Client: The target is a bacterial peptidyl-prolyl cis-trans isomerase.

Target sequence: MTQAKMGDRVKLHFVGKLDDGTIFESSEECLDDACGCDDHAESDCGCGPQPLEFTIGDGDVFAAIEQAVIGMAPGEKRTVRLSAEEAFGERDEDLIFEMSREELPEGLEPEEGEVLELGGESEEEEGFPVWVAQITDDMIVFDGNHPLAGNALNFDLELVEITGQ

Starting nanobody, numbered sequentially along the chain: EVQLVESGGGLVQAGGSLRLSCAASGFTFRNYDMDWYRQAPGKQRVVVASIIWREGTDYSNSVKGRFTISRDNAKNTVYLQMNSLKPEDTAVYYCAAYNLLSPYSEGFYWGQGTQVTVSS

Folding the sequences together gives this model.
């Protein structure tokens, strides 16, 4: 039975958790109503198990995950922890902005958790994706940090298959 | 090289429909979450619809019930069906791709956009 190595294409199940046990992403479980069961037949509530597929060394996933997968055989399980710095970084308060609701474009009705692009008046200052962190009576708070910035991430991994190079 | 190429935009009367497509290449499409954004003249680019890699969907309140996002992993394509169009839907529409398991800056890609104009 061969073991996964640099350059192999693999299928991997995972459960991503914060230190408090909150599951932020999973290849196996529906996490909430986001699966789309209420919306559309073509989606078919596509929250069923679907392994992640990537080539080790391509940089498609965090380096710590690639390192953890090297040497695994199909069916093997491992747990890996990434510090915030190894994952999405520490939170940067300079990336948090407020905008008054009166300054919103006509027809724009942001909701908490929505992603949009702000800034970018020149091509060299390409706008950044930000998310709506808070909506108050008068203001909307935008956050340019990744939603999981500042968190250590814990991944439970299971190698499903080595599919080739 | 990563490419996202939008198509299907155009001029349409209020109440009409358009279907946008975004063809993707250069990455493992099935692992990526896909969004449609729009940018009205002089405004910020904002998300209107999202479909995660396991196909769950979400919509902004301004388009919920009128727009439908879908994906076809075999064709590496994401779609936006836009019904009951209103003049305020006039914008350049962009698709975007991101992967939750990679650093934000290395796993987020944009298309070049397609213009949608809704006349009253």
């Amino acid at each position: 039975m061969t073991q996964a190595k640099m350059g192999d294409r693999v299928k991997l199940h995972f459960v991503g958790k914060l230190d408090d046990g909150t599951i932020f992403e999973s290849s196996e479980e529906c996490l909430d109503d986001a699966c789309g069961c209420d919306d559309h037949a073509e989606s078919d509530c596509g929250c069923g198990p679907q392994p992640l597929e990537f080539t080790i060394g391509d940089g498609d996933v965090f380096a710590a995950i690639e390192q953890a997968v090297i040497g695994m055989a199909p069916g093997e399980k491992r747990t890996v922890r990434l510090s915030a710095e190894e994952a999405f970084g520490e939170r940067d308060e300079d990336l948090i902005f407020e905008m008054s609701r009166e300054e919103l474009p006509e027809g724009l009705e942001p909701e908490e958790g929505e992603v949009l692009e702000l800034g970018g008046e020149s091509e060299e200052e390409e706008g950044f994706p930000v998310w709506v962190a808070q909506i108050t009576d008068d203001m909307i708070v935008f956050d340019g940090n990744h939603p999981l910035a500042g968190n250590a991430l814990n991944f439970d991994l299971e190698l499903v298959e080595i599919t080739g190079q | 090289e990563v490419q996202l190429v939008e198509s299907g935009g155009g001029l349409v009367q209020a109440g009409g429909s358009l279907r946008l497509s975004c063809a993707a290449s250069g990455f493992t499409f099935r692992n990526y979450d896909m969004d449609w954004y729009r940018q009205a003249p002089g405004k910020q680019r904002v998300v209107v619809a999202s479909i995660i890699w396991r196909e769950g969907t979400d919509y902004s309140n301004s388009v919920k019930g009128r727009f439908t996002i879908s994906r076809d992993n075999a064709k590496n394509t994401v779609y936006l069906q836009m019904n009951s169009l209103k003049p305020e839907d006039t914008a350049v529409y962009y698709c975007a791709a991101y992967n939750l398991l990679s650093p934000y800056s290395e796993g987020f890609y944009w298309g070049q956009g397609t213009q949608v104009t809704v006349s009253s």

Consultant: Every structure and binding outcome here is computed, and none is measured.

Client: If you tried p.Trp53Phe in the binder, what outcome would you anticipate?

Consultant: A decline in predicted binding. Binder Trp53, in CDR2, lies against target Phe14, Ser27, Gln50, Pro51 and Leu52 and hydrogen-bonds to Glu25. Phenylalanine is smaller and lacks the ring NH, which may matter, but the variant has no reliable modelled pose. The starting design remains the reference.

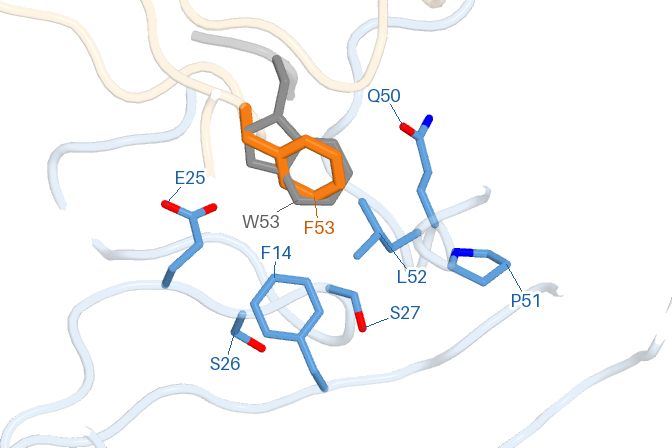
Close-up of p.Trp53Phe near target Phe14, Glu25 and Gln50, with the old side chain gray, the new one orange and target residues blue. In every panel, a dashed line is a polar contact in that particular model; the text follows the consensus of the predictions, so the two can differ.

Client: Would you expect p.Ile52Arg to destabilise the complex?

Consultant: No, it is predicted to be greatly stabilised. Binder Ile52, in CDR2, has no consistent partner, whereas arginine forms a salt bridge with target Glu25. The pose also shifts, letting binder Arg30 and Arg54 hydrogen-bond to target Gln50 and Glu28, respectively, so the benefit may extend beyond the charge pair. This becomes the reference.

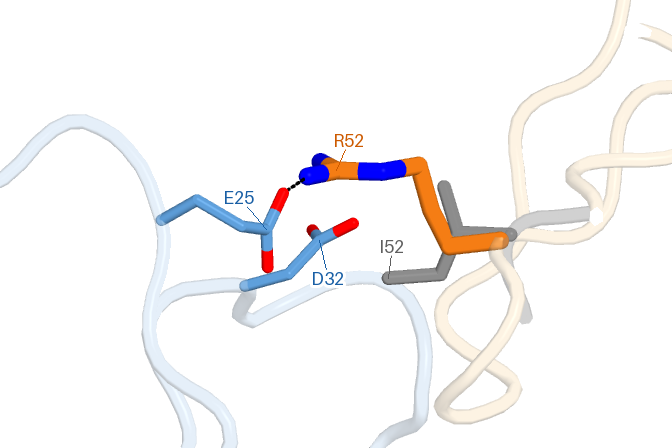
Close-up of p.Ile52Arg with target Glu25 and Asp32.

Client: Compared with the reference, does p.Arg52His + p.Thr57Met + p.Pro103Trp improve binding?

Consultant: No, predicted binding declines. Binder His52 reduces the salt bridge with target Glu25 to a hydrogen bond, and binder Met57 only grazes the target. The new CDR3 tryptophan rests on target Phe88 and His146. Losing the charge pair may outweigh that packing, though the trial isolates neither.

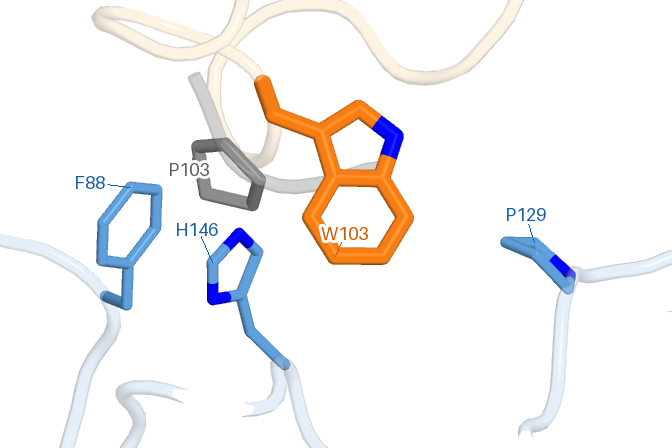
Close-up of p.Pro103Trp with target Phe88, Pro129 and His146.

Client: What would you anticipate from p.Arg52Asp + p.Leu100Phe + p.Tyr104Leu?

Consultant: Weaker predicted binding. Binder Asp52 cannot pair with the similarly charged target Glu25. In CDR3, phenylalanine gains packing against target Phe24, Glu25 and Leu148, while leucine gives up most of the tyrosine's contact with target Pro129 and His146. Either loss could contribute.

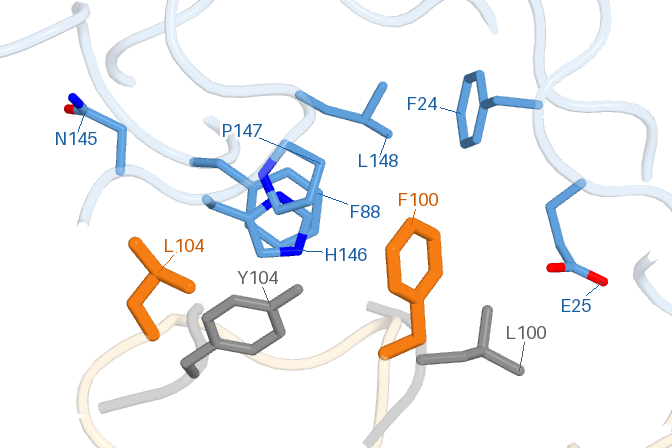
Close-up of p.Leu100Phe + p.Tyr104Leu with target Phe24, Glu25, His146 and Leu148.

Client: Would p.Asn31Tyr + p.Arg52Tyr + p.Gly56Ser destabilise the complex?

Consultant: Yes, severely, according to the prediction. The mutations remove binder Asn31, which hydrogen-bonds from CDR1 to the backbone of target Glu53, and the arginine that pairs with target Glu25. Bulky tyrosines may suit neither role, but with no dependable pose, their contacts are unknown.

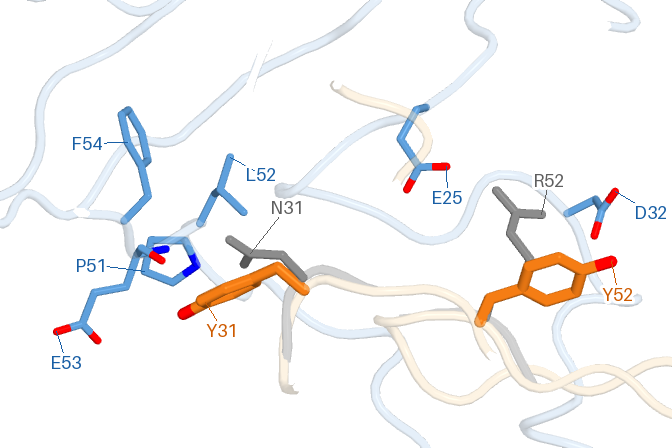
Close-up of p.Asn31Tyr + p.Arg52Tyr with target Glu25, Leu52 and Glu53.

Client: Does p.Glu55Gly + p.Gly56Arg + p.Tyr104Leu bind better than the reference?

Consultant: No, predicted binding is on a par, so the reference stays. In CDR2, the new glycine and arginine merely brush target Gly46 and Cys35. Binder Leu104 loses the tyrosine's packing against target Pro129 and His146, suggesting that this ring is dispensable, at least in this combination.

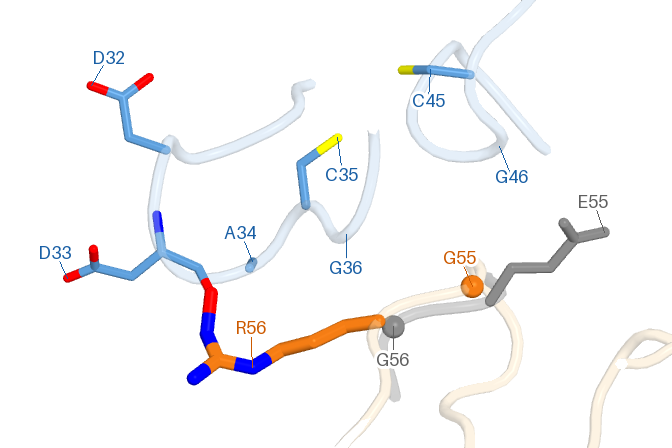
Close-up of p.Glu55Gly + p.Gly56Arg with target Ala34, Cys35 and Gly46.

Client: If you tried p.Asn31Leu alone, what would you anticipate?

Consultant: A large decline in predicted binding. Leucine still meets target Leu52 and adds Asp60, but cannot make the asparagine's hydrogen bond to the target Glu53 backbone. Binder Arg30, Trp53 and Arg54 also lose contacts. The amide probably helps hold these loops in register, which a similarly sized hydrocarbon cannot do.

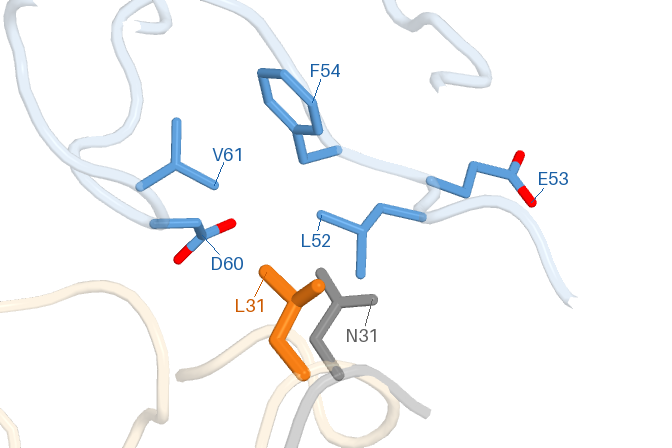
Close-up of p.Asn31Leu with target Leu52, Glu53 and Asp60.

Client: Would you expect p.Asn99Val + p.Leu101His + p.Ser102Ala to destabilise the complex?

Consultant: Yes, the modelled complex is less stable. Valine loses the asparagine's hydrogen bond to the target Asp60 backbone. The more polar histidine leaves leucine's hydrophobic site at target Val61, Phe62 and Phe155 for Phe14 and Leu52, while alanine touches target Val61. The pose shifts and binder Arg52 loses its salt bridge, so no single CDR3 mutation can be blamed.

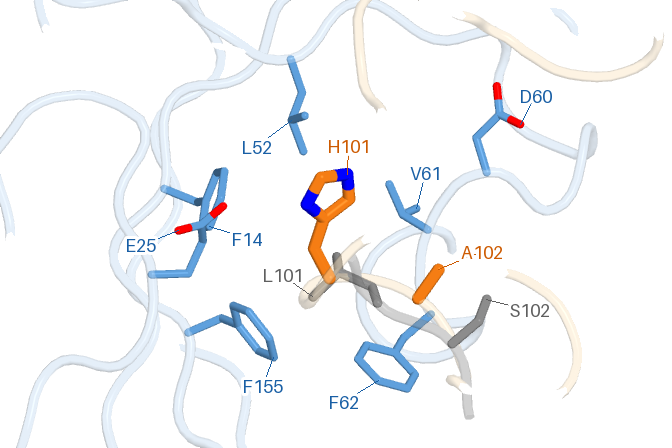
Close-up of p.Leu101His + p.Ser102Ala with target Phe14, Val61, Phe62 and Phe155.

Client: Does p.Arg30Ser + p.Arg52Asp + p.Asn99Arg improve on the reference?

Consultant: No, predicted binding is about level, and the reference is kept. The salt bridges from binder Arg30 to target Glu53 and from binder Arg52 to target Glu25 both disappear. Binder Arg99 lies against target Asp60 in place of a hydrogen bond. The contacts do not explain why these losses are tolerated, though the mutations may offset one another.

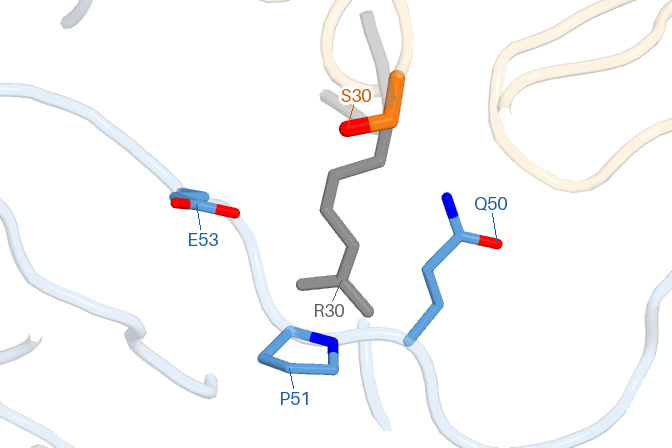
Close-up of p.Arg30Ser with target Gln50, Pro51 and Glu53.

Client: What outcome would you anticipate for p.Glu55Asp?

Consultant: Essentially no predicted change. The shorter side chain keeps both its negative charge and its contact with target Gly46, so glutamate's extra reach seems unnecessary. The mutation is not carried forward.

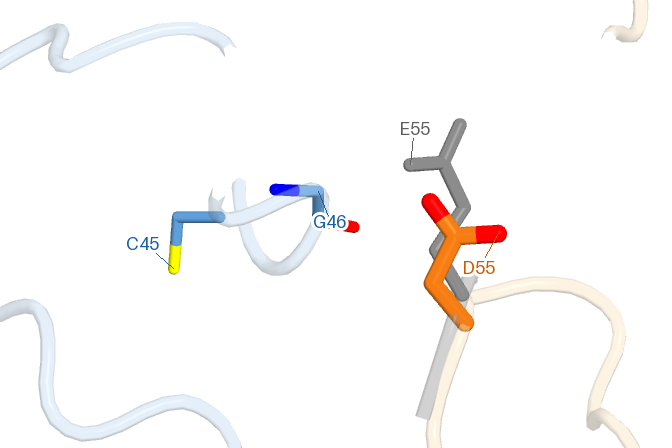
Close-up of p.Glu55Asp with target Cys45 and Gly46.

Client: Would p.Glu55Ile destabilise the complex?

Consultant: Yes, that is the prediction. Isoleucine touches more of the target loop, including Cys35, Cys45 and Cys47. However, binder Arg30 and Trp53 lose contacts with target Gln50, and binder Arg54 loses its hydrogen bond to target Glu28. The branched hydrophobic group may gain its packing at its neighbours' expense.

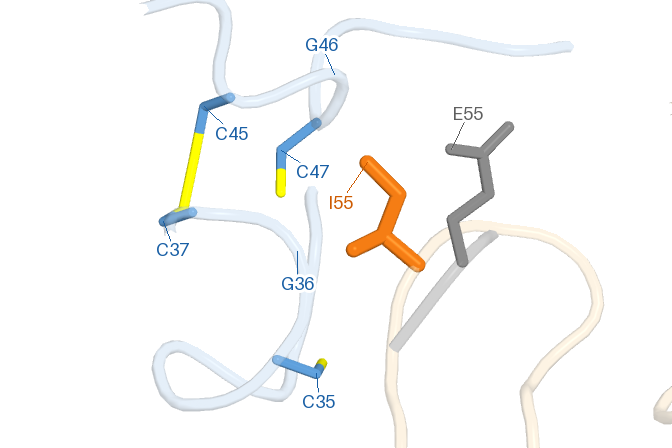
Close-up of p.Glu55Ile with target Cys35, Cys45, Gly46 and Cys47.

Client: Compared with the reference, does p.Gly56Ile improve binding?

Consultant: No, computed binding is comparable. Glycine skims target Ala34 and Cys35, whereas isoleucine settles against target Cys47. This CDR2 position appears to accept bulk without rewarding it, and the reference stands.

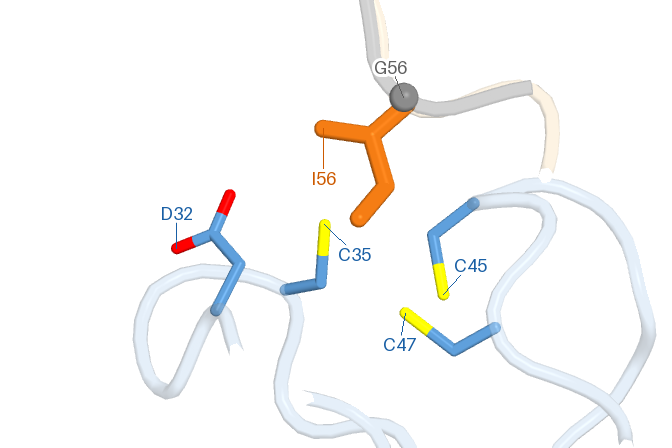
Close-up of p.Gly56Ile with target Cys35 and Cys47.

Client: If you tried p.Arg30Ser + p.Glu55Gly + p.Asp58Glu, what would you anticipate?

Consultant: A predicted improvement. Binder Ser30 keeps the backbone hydrogen bond to target Gln50 but gives up the salt bridge to target Glu53. Binder Gly55 loses touch with target Gly46, and binder position 58 has no steady partner before or after. These contacts do not account for the gain. Removing a negative charge near an acidic target loop might help, but nothing isolates that effect. All three mutations enter the reference.

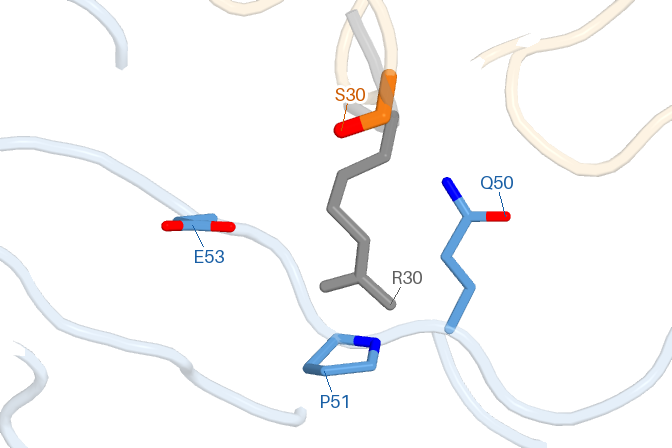
Close-up of p.Arg30Ser with target Gln50, Pro51 and Glu53.

Client: Would you expect p.Arg54Thr to destabilise the complex?

Consultant: Yes, a large loss of stability is predicted. Binder Arg54 reaches from CDR2 to hydrogen-bond with the backbone of target Ser26, Glu28, Glu29, Cys47 and Gly48. Its guanidinium group is well suited to gathering carbonyl oxygens. Threonine makes only glancing contacts, presumably lacking the length and donors to bridge these segments.

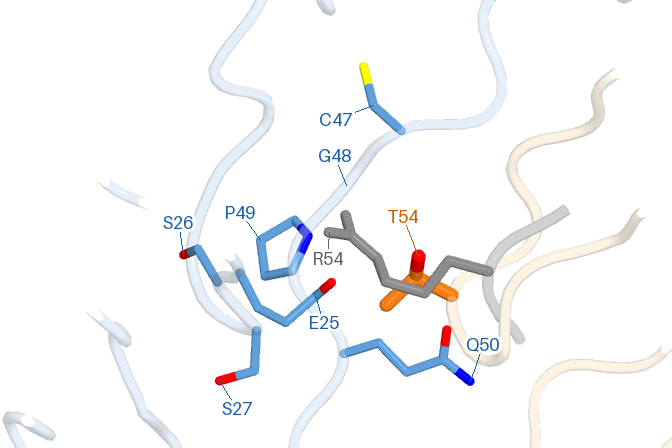
Close-up of p.Arg54Thr with target Ser26, Cys47, Gly48 and Gln50.

Client: Does p.Ser102Leu bind better than the reference?

Consultant: Yes, predicted binding improves. The CDR3 serine hardly reaches target Phe62 and Phe88, whereas leucine nestles against target Asp60 and Val61, plausibly extending the hydrophobic contact beside binder Leu101. That neighbour loses target Phe14, but the binder's framework gains contacts with target Pro105 and Gly127. This becomes the reference.

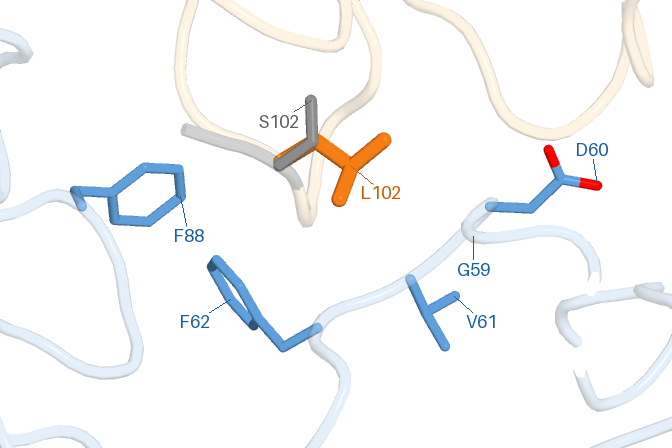
Close-up of p.Ser102Leu with target Asp60, Val61, Phe62 and Phe88.

Client: What would you anticipate from p.Trp53Phe on this reference?

Consultant: A decline in predicted binding. Phenylalanine retains packing against target Phe14, Glu25 and Ser27, but loses target Gln50 and Leu52 and the hydrogen bond to Glu25. Both trials of this mutation suggest that the site favors tryptophan's broader ring and NH donor over aromatic character alone.

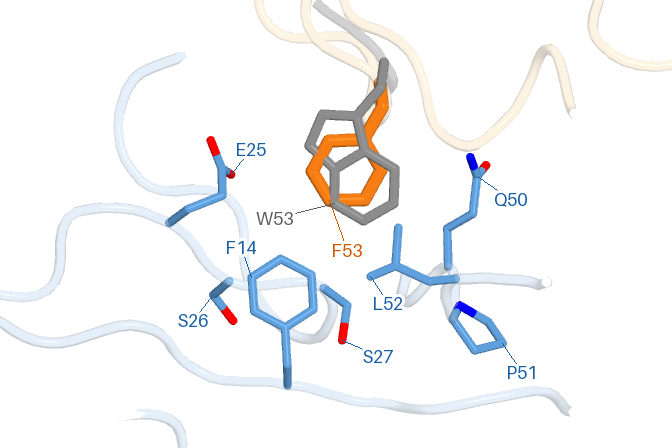
Close-up of p.Trp53Phe with target Phe14, Glu25, Gln50 and Leu52.

Client: Would p.Leu100Met destabilise the complex?

Consultant: No, stability is expected to stay about the same. Both side chains sit against target Phe14 and Glu25, so this CDR3 position seems to accept either medium-sized hydrophobic residue. A new hydrogen bond from binder Tyr98 to target His146 brings no clear benefit, and leucine stays.

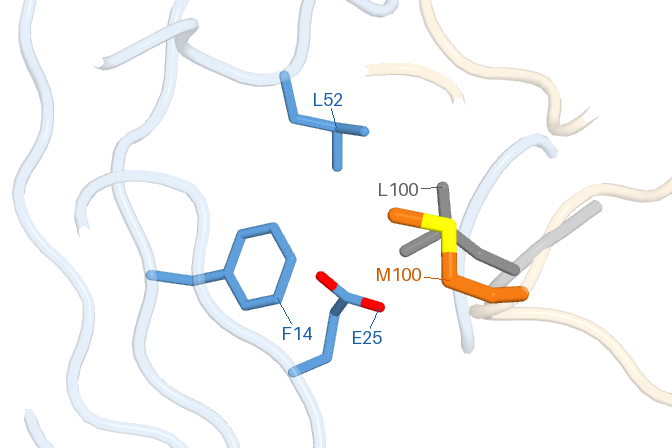
Close-up of p.Leu100Met with target Phe14, Glu25 and Leu52.

Client: Compared with the reference, does p.Arg54Asn improve binding?

Consultant: No, predicted binding falls. Asparagine comes near many of the same target residues but loses the hydrogen bonds to the backbone of Ser26, Glu28, Glu29 and Gly48. As with threonine, polarity appears insufficient without arginine's reach and charge.

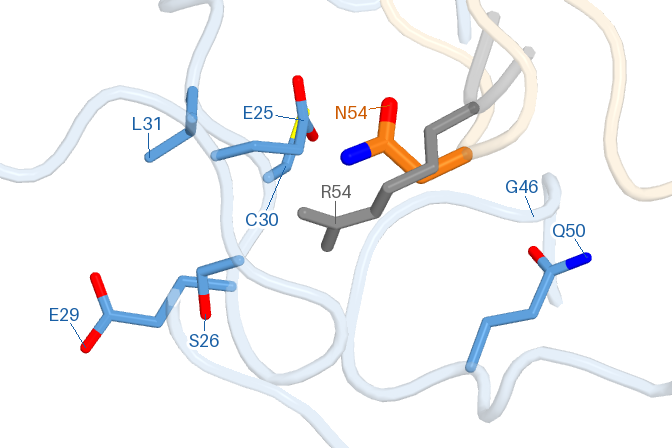
Close-up of p.Arg54Asn with target Ser26, Glu29 and Gln50.

Client: Which design is best overall?

Consultant: The one carrying p.Arg30Ser + p.Ile52Arg + p.Glu55Gly + p.Asp58Glu + p.Ser102Leu. It is predicted to bind far better than the start, with a confidently modelled interface.

Its sequence: EVQLVESGGGLVQAGGSLRLSCAASGFTFSNYDMDWYRQAPGKQRVVVASIRWRGGTEYSNSVKGRFTISRDNAKNTVYLQMNSLKPEDTAVYYCAAYNLLLPYSEGFYWGQGTQVTVSS

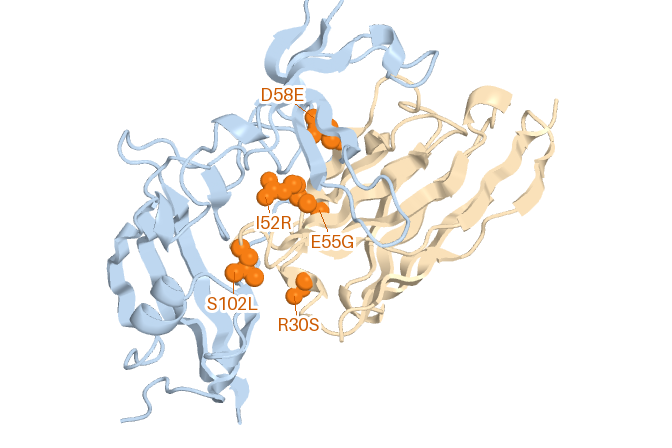
The whole final complex, with the target pale blue, the binder pale orange and side chains that differ from the start as orange spheres.

Client: What does this target want from a binder?

Consultant: The predictions favor a CDR2 built around Arg52, Trp53 and Arg54. These supply, respectively, a positive partner for target Glu25, a broad hydrogen-bonding ring against target Phe14, Glu25 and Leu52, and a long donor for the target's backbone carbonyls. The case for binder Arg52 has an exception, since one combination tolerates aspartate there. In CDR1, they favor the small amide of Asn31 facing the target Glu53 backbone.

In CDR3, they favor aliphatic side chains: leucine or methionine at 100, leucine at 102, and probably Leu101 against target Val61, Phe62 and Phe155, although that position is only varied alongside others. The binder's framework also lies along target Val115 to Leu118, but no trial probes it. Binder positions 30, 56 and 104 look more forgiving.

The predictions argue against shortening binder Arg54, shrinking Trp53, making Asn31 hydrophobic or placing isoleucine at 55. Extra packing tends not to pay when it comes at the cost of the hydrogen bonds made by CDR1 and CDR2.